An arginine, flanked in the sequence by a proline and a second arginine, stood out from a loop of our target, a bacterial cold-shock protein. Nearby, the strands displayed three phenylalanines and a histidine, and facing this site was an antibody Fv.

The target: MAKGTIKKLVGDRGFGFIQQEDGTDLFFHRSQVMGTDFDSLNEGQAVSYEKARDPRRNKENAEKVTPA

The starting antibody: VH: QITLKESGPTLVKPTQTLTLTCTFSGFSEDTDDIAFSWIRQPPGKALEWLASIWGDDEKLYNPSLKSRLTVTKDTSKNQVVLTMTNMDPVDTATYYCARETPYSIPYWGQGTLVTVSS VL: DIQMTQSPSSLSTSVGDRVTITCRASQDILSILAWYQQKPGKAPKLLIYDASYLKSGVASRFSGSGSGTDFTFTISSLQPEDVATYFCQQDYAAPLTFGQGTKLEIK

The two are predicted to dock like this:
Amino acid sequence: MAKGTIKKLVGDRGFGFIQQEDGTDLFFHRSQVMGTDFDSLNEGQAVSYEKARDPRRNKENAEKVTPA
Amino acid sequence: QITLKESGPTLVKPTQTLTLTCTFSGFSEDTDDIAFSWIRQPPGKALEWLASIWGDDEKLYNPSLKSRLTVTKDTSKNQVVLTMTNMDPVDTATYYCARETPYSIPYWGQGTLVTVSS
Amino acid sequence: DIQMTQSPSSLSTSVGDRVTITCRASQDILSILAWYQQKPGKAPKLLIYDASYLKSGVASRFSGSGSGTDFTFTISSLQPEDVATYFCQQDYAAPLTFGQGTKLEIK
Repeated sequence: MAKGTIKKLVGDRGFGFIQQEDGTDLFFHRSQVMGTDFDSLNEGQAVSYEKARDPRRNKENAEKVTPA
Repeated sequence: QITLKESGPTLVKPTQTLTLTCTFSGFSEDTDDIAFSWIRQPPGKALEWLASIWGDDEKLYNPSLKSRLTVTKDTSKNQVVLTMTNMDPVDTATYYCARETPYSIPYWGQGTLVTVSS
Repeated sequence: DIQMTQSPSSLSTSVGDRVTITCRASQDILSILAWYQQKPGKAPKLLIYDASYLKSGVASRFSGSGSGTDFTFTISSLQPEDVATYFCQQDYAAPLTFGQGTKLEIK
């Protein structure tokens, strides 16, 4: 489990971005949020997550995004 | 307001290369997680995804057609361009330019019918 | 590739009736499924994303449900303007794939 901070939420489309500890951003979709609803998340909030390969693209995304 | 408009030839001959241009406007930012996509629909048939190009210039192609497809983007001209080689009558379809947001396609151009015939 | 199988392929029913269209994915796509309406000569219009979320500006008689492989699209009370073809689409994995569509008509 990695740790990061929610940088941006796009609530009307159900996705967001986590700023990782190395300063880079990682995409996550609402379906990957655990322990709370996506709509309850706030920008600046601490979260834990897992890095995974995005089956839609040749990039990583965040899975199992959980409030810290 | 975001708009998308496809332009290019409406009639091509078999074996020719098709070049379609999508001109877009009203989009204020290009992000790595927003894509432009080309999708076609043969008359009376299902939609078929062709290619996507993302804000970071990653390109993905339908594997069944990838040897025939090239997609490029010129944000200075607000254009996305699709090139499809070796056209065949089975490629007759309405070709759509679309703008994806993650996991859905909320914006579509009106489409352009391309007929491939001798 | 993920196949999307819609049923029925066509449907004829009356104004005011409840309409149900199903879509099955050949593998688990979580809830990453969209529903589109397409009228003749027009581009598809997004109605529902993430299986169950209504796009802004879309009438509340449209709804969706499901996850995994089995998804349902519902019109609670059919209106004359709902005559169209309806498609499901998975956006979980490339290549993106669409259902064959359901042509909806009024008796």

Every structure and binding effect here was computed, and none was measured. Antibody residues carry HC or LC for the heavy or light chain, target residues carry no prefix, and numbering runs sequentially along each chain. Each variant was compared with the parent sequence, meaning the best design up to that point.

Owing to LC D91G, in CDR-L3, the complex was predicted to strengthen greatly. Both aspartate and glycine only grazed the loop arginine, R56, so look at the neighbors. HC S52 gained a hydrogen bond to R56, HC L60 settled against it, and HC Y103 gained a hydrogen bond to D54. Removing the side chain probably gave the target loop room to seat itself. This variant became the parent sequence.

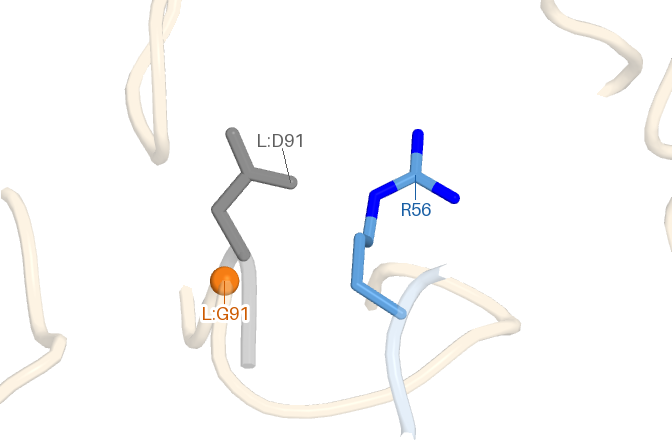
LC D91G beside R56, with the old side chain in gray, the new one in orange and the target in blue. Throughout, dashed lines are the polar contacts of just the one model drawn; only those that persist from model to model count as bonds in the text.

HC Y103F, in CDR-H3, made the antibody bind worse in the model. Phenylalanine still lay against F27 and H29, but it lost the hydrogen bond to D54 and the contact with R56, which HC S52 and HC L60 also released. The tyrosine hydroxyl apparently helped hold the target loop in place, and the tyrosine stayed.

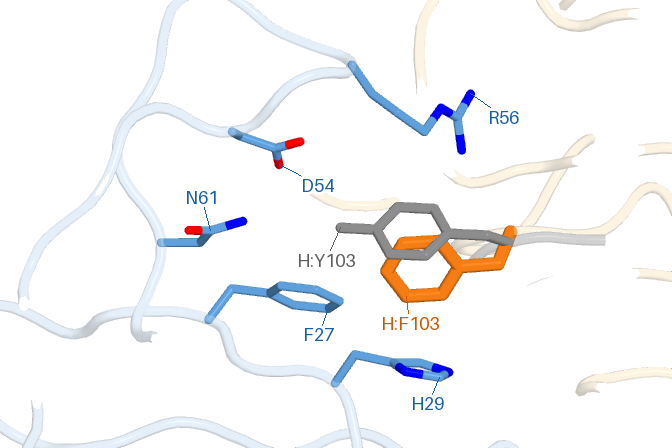
HC Y103F with target residues F27, H29, D54 and R56.

Next door, HC P102H left the antibody a weaker predicted binder. Histidine touched F15 and F27 just as proline had, but the bond from HC Y103 to D54 disappeared. Proline's rigid ring may have been positioning its neighbor. The parent sequence kept it.

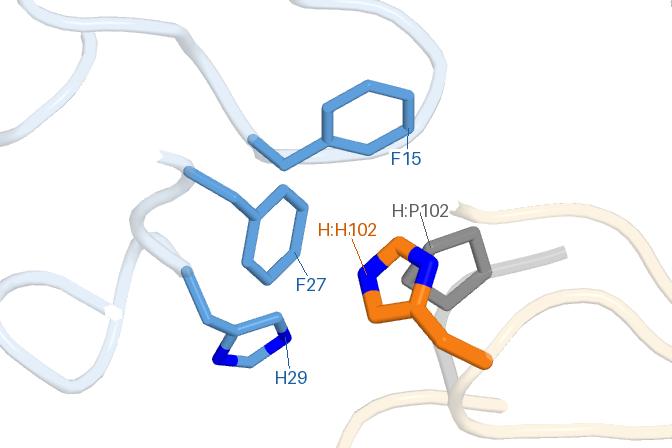
HC P102H with target residues F15, F27 and H29.

For LC Y92G, in CDR-L3, the predicted call was sharply reduced binding. Tyrosine had rested on P55, a common pairing of aromatic ring and proline. Glycine hardly reached it, and LC A93 lost its P55 contact too. A new contact between LC Y49 and D12 evidently did not compensate, and the substitution was dropped.

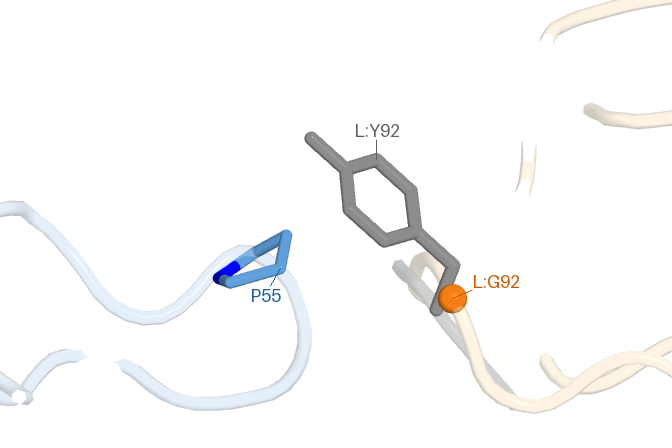
LC Y92G beside the target's P55.

When HC D56W and LC Y53E were modeled together, the complex was strongly destabilized. In the parent sequence, HC D56 formed salt bridges with R57 and K59, while LC Y53 lay along R30 and hydrogen-bonded to it. The variant could not be placed reliably on the target, so there were no new contacts to read. Neither substitution could be blamed alone, and neither was kept.

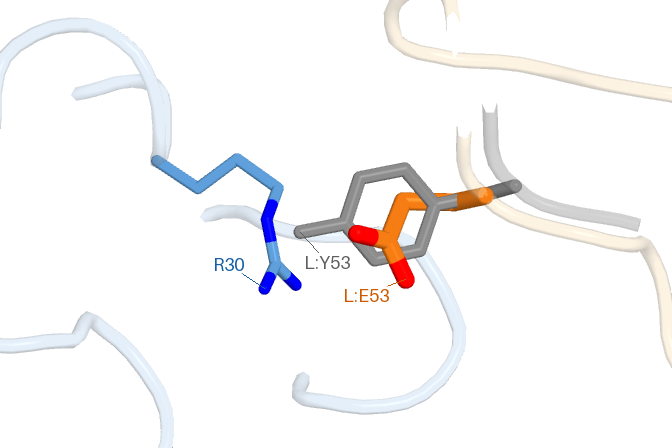
LC Y53E beside the target's R30.

The pair LC Y92M and LC L96D was computed to be highly unfavorable. The original residues had covered P55 and R56, respectively, and again the model gave no trustworthy arrangement for their replacements. Offering an acid to an arginine was not enough in this combination, though the two effects could not be separated. Both were set aside.

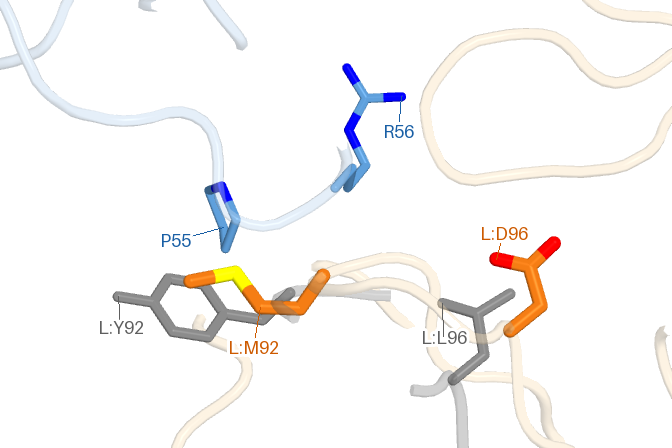
LC Y92M and LC L96D with target residues P55 and R56.

With LC Y53Q, in CDR-L2, the modeled complex weakened. Glutamine can form hydrogen bonds, yet it only brushed R30, which suggested that the flat ring mattered as a surface for the arginine. The heavy chain also lost contacts with R56 and D54. Tyrosine remained.

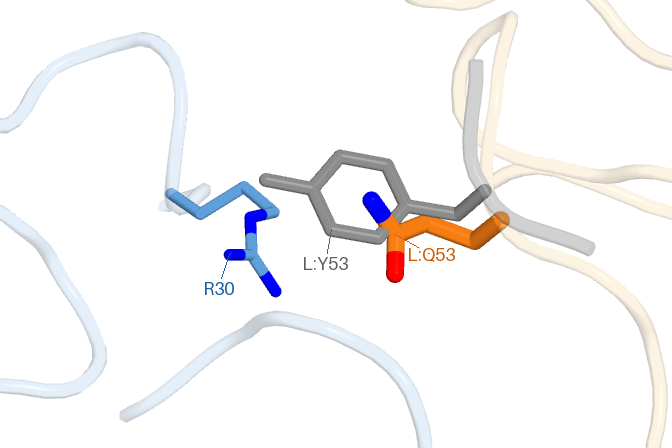
LC Y53Q beside the target's R30.

Back in CDR-L3, LC G91L made predicted binding far worse. The new residue's backbone hydrogen-bonded to R56, but HC S52 lost its bond to R56, HC Y103 its bond to D54, and HC P102 its contact with F15. Those two bonds had also been missing with aspartate here, so the position seemed to need empty space. Glycine was retained.

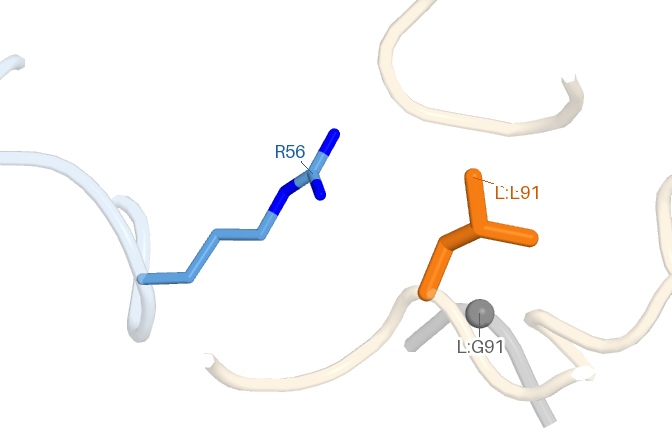
LC G91L beside the target's R56.

The framework substitution LC Y49L left a much weaker binder, by prediction. Tyrosine had hydrogen-bonded to the backbone of D12, whereas leucine, with no hydroxyl, simply leaned on R13. Farther off, K59 switched its salt bridge from HC D56 to HC D33, and hydrogen bonds to R56 and N58 vanished. The tyrosine may have helped set the docking angle, and it stayed.

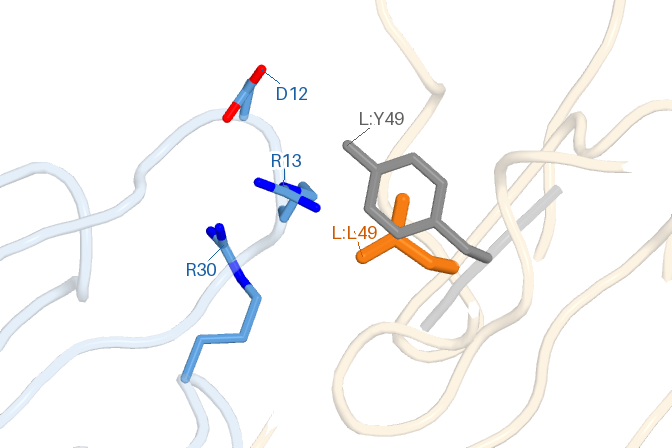
LC Y49L with target residues D12, R13 and R30.

Then came HC D33V with LC S31N, and the predicted call was enhanced binding. In CDR-H1, aspartate had touched F17 and paired with R57. Valine gave up that salt bridge but contacted F15, F17 and F27, a nonpolar side chain meeting an aromatic patch. In CDR-L1, asparagine nestled against the target's S31, which serine had scarcely reached. The cost was a hydrogen bond from HC E58 to N58 and the contact of HC L60 with R56. Either substitution, or both, could have supplied the gain, and both entered the parent sequence.

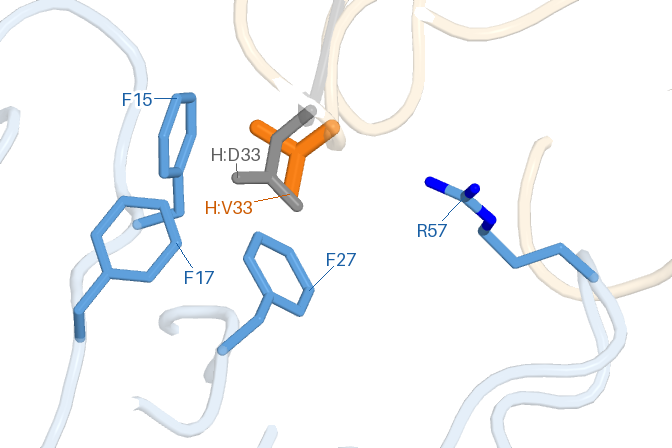
HC D33V with target residues F15, F17, F27 and R57.

When LC A94Y was modeled, the complex was greatly destabilized. Alanine in CDR-L3 had shared a backbone-to-backbone hydrogen bond with P55. Tyrosine lay on R56 instead, and the bonds from HC S52 to R56 and HC Y103 to D54 were lost. Its bulk probably disturbed the close approach of the two loops, and it was not carried forward.

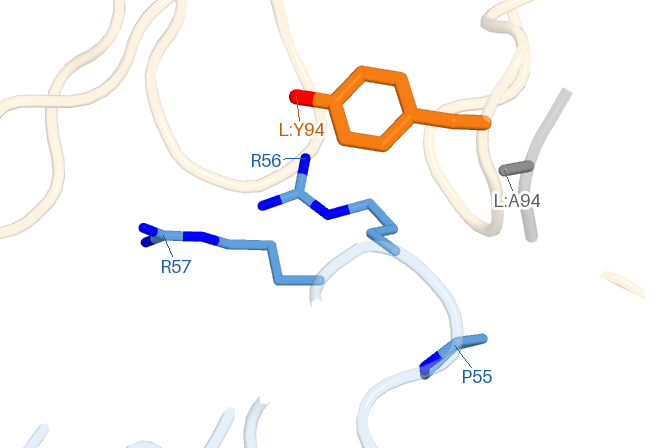
LC A94Y with target residues P55, R56 and R57.

HC D56Q, in CDR-H2, was very unfavorable in the calculation. Both salt bridges, to R57 and K59, disappeared, and neutral glutamine found no lasting partner. HC E58 shifted its packing from N58 to K59, and HC W54 came off R56. This single substitution argued for a negative charge between the two basic residues, and aspartate stayed.

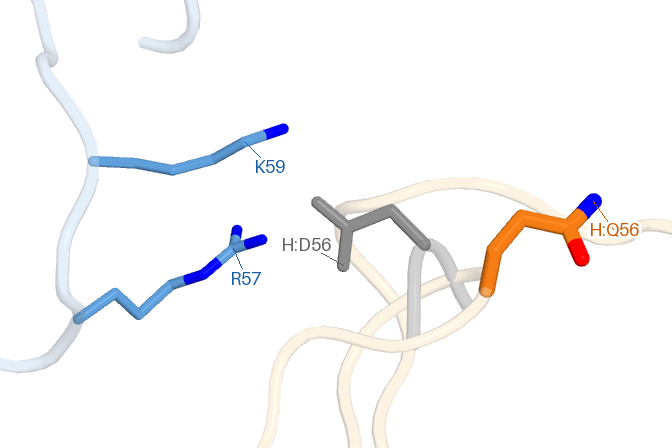
HC D56Q with target residues R57 and K59.

Owing to HC Y103L, the predicted complex weakened severely. Leucine kept H29 but turned toward G14 and F15, abandoning F27, R56 and D54, while HC V33 lost F15. New contacts with R56 from HC E100 and HC T101 did not rescue it. Together with the phenylalanine variant, this suggested that both ring and hydroxyl contributed. The parent sequence was unchanged.

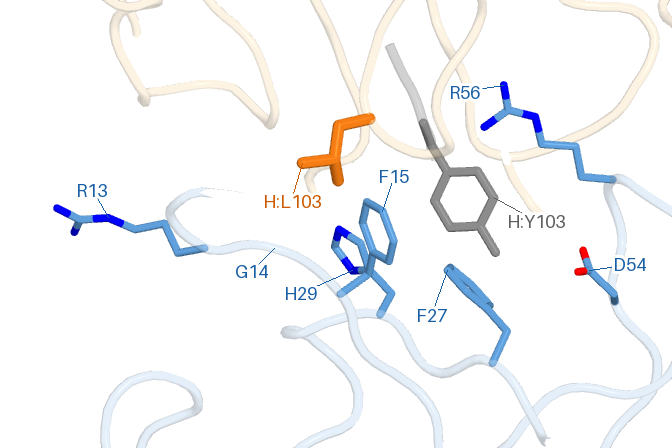
HC Y103L with target residues including G14, F15, F27, H29, D54 and R56.

LC K55E, in CDR-L2, left the antibody a stronger predicted binder. Lysine had made no persistent contact, whereas glutamate formed a salt bridge with R13, and HC P106 now pressed against that arginine too. Reversing the charge plausibly turned a repulsive neighbor into a partner. The substitution joined the parent sequence.

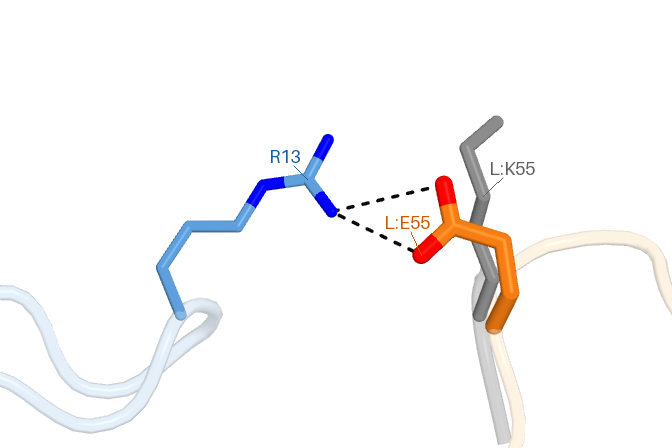
LC K55E beside the target's R13.

LC A94M made the antibody bind worse in the model and was not kept. Like tyrosine, methionine exchanged the backbone bond with P55 for contact with R56, which lost HC S52 and HC W54. New hydrogen bonds from LC G91 to R56 and HC E58 to N58 did not make up for it. A flexible side chain was perhaps easier to accommodate than a ring, but still too large.

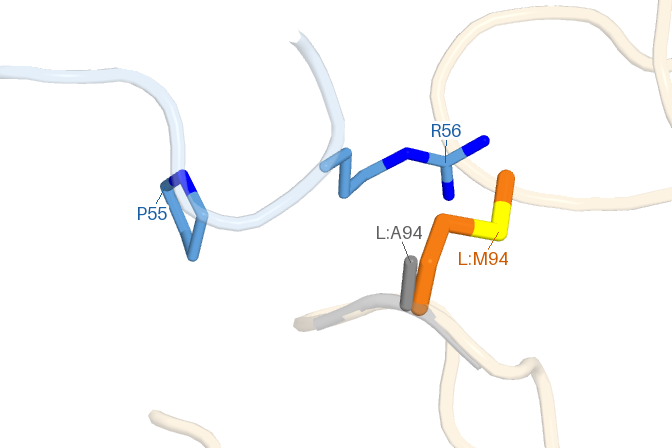
LC A94M with target residues P55 and R56.

The best design overall combined HC D33V with LC S31N, LC K55E and LC D91G. It was predicted to bind far better than the start, with a confidently modeled interface.

Its sequence: VH: QITLKESGPTLVKPTQTLTLTCTFSGFSEDTDVIAFSWIRQPPGKALEWLASIWGDDEKLYNPSLKSRLTVTKDTSKNQVVLTMTNMDPVDTATYYCARETPYSIPYWGQGTLVTVSS VL: DIQMTQSPSSLSTSVGDRVTITCRASQDILNILAWYQQKPGKAPKLLIYDASYLESGVASRFSGSGSGTDFTFTISSLQPEDVATYFCQQGYAAPLTFGQGTKLEIK

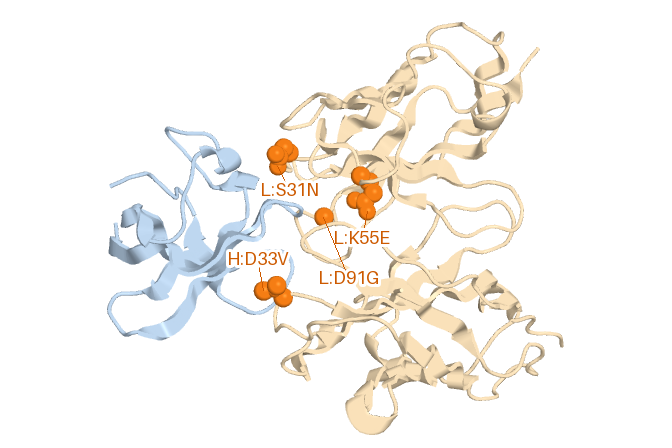
The whole final complex, with the target in pale blue, the antibody in pale orange and the side chains that differ from the start as orange spheres.

So what did this target want? The predictions favored acids facing its basic rim: HC D56 at R57 and K59, and LC E55 at R13. HC E58, HC E100 and LC D50 also formed salt bridges, though they were never varied. Over the phenylalanines, the favored design placed compact nonpolar residues, HC P102 and HC V33, the latter tested only alongside LC N31. Tyrosines were preferred at HC 103 for F27, H29 and D54, at LC 49 for D12, at LC 53 for R30, and at LC 92 for P55.

Around P55 and R56, the predictions favored room, with glycine at LC 91 and alanine at LC 94. They counseled against adding bulk at those positions, neutralizing HC D56, or replacing the tyrosines, even when the replacement picked up a contact of its own.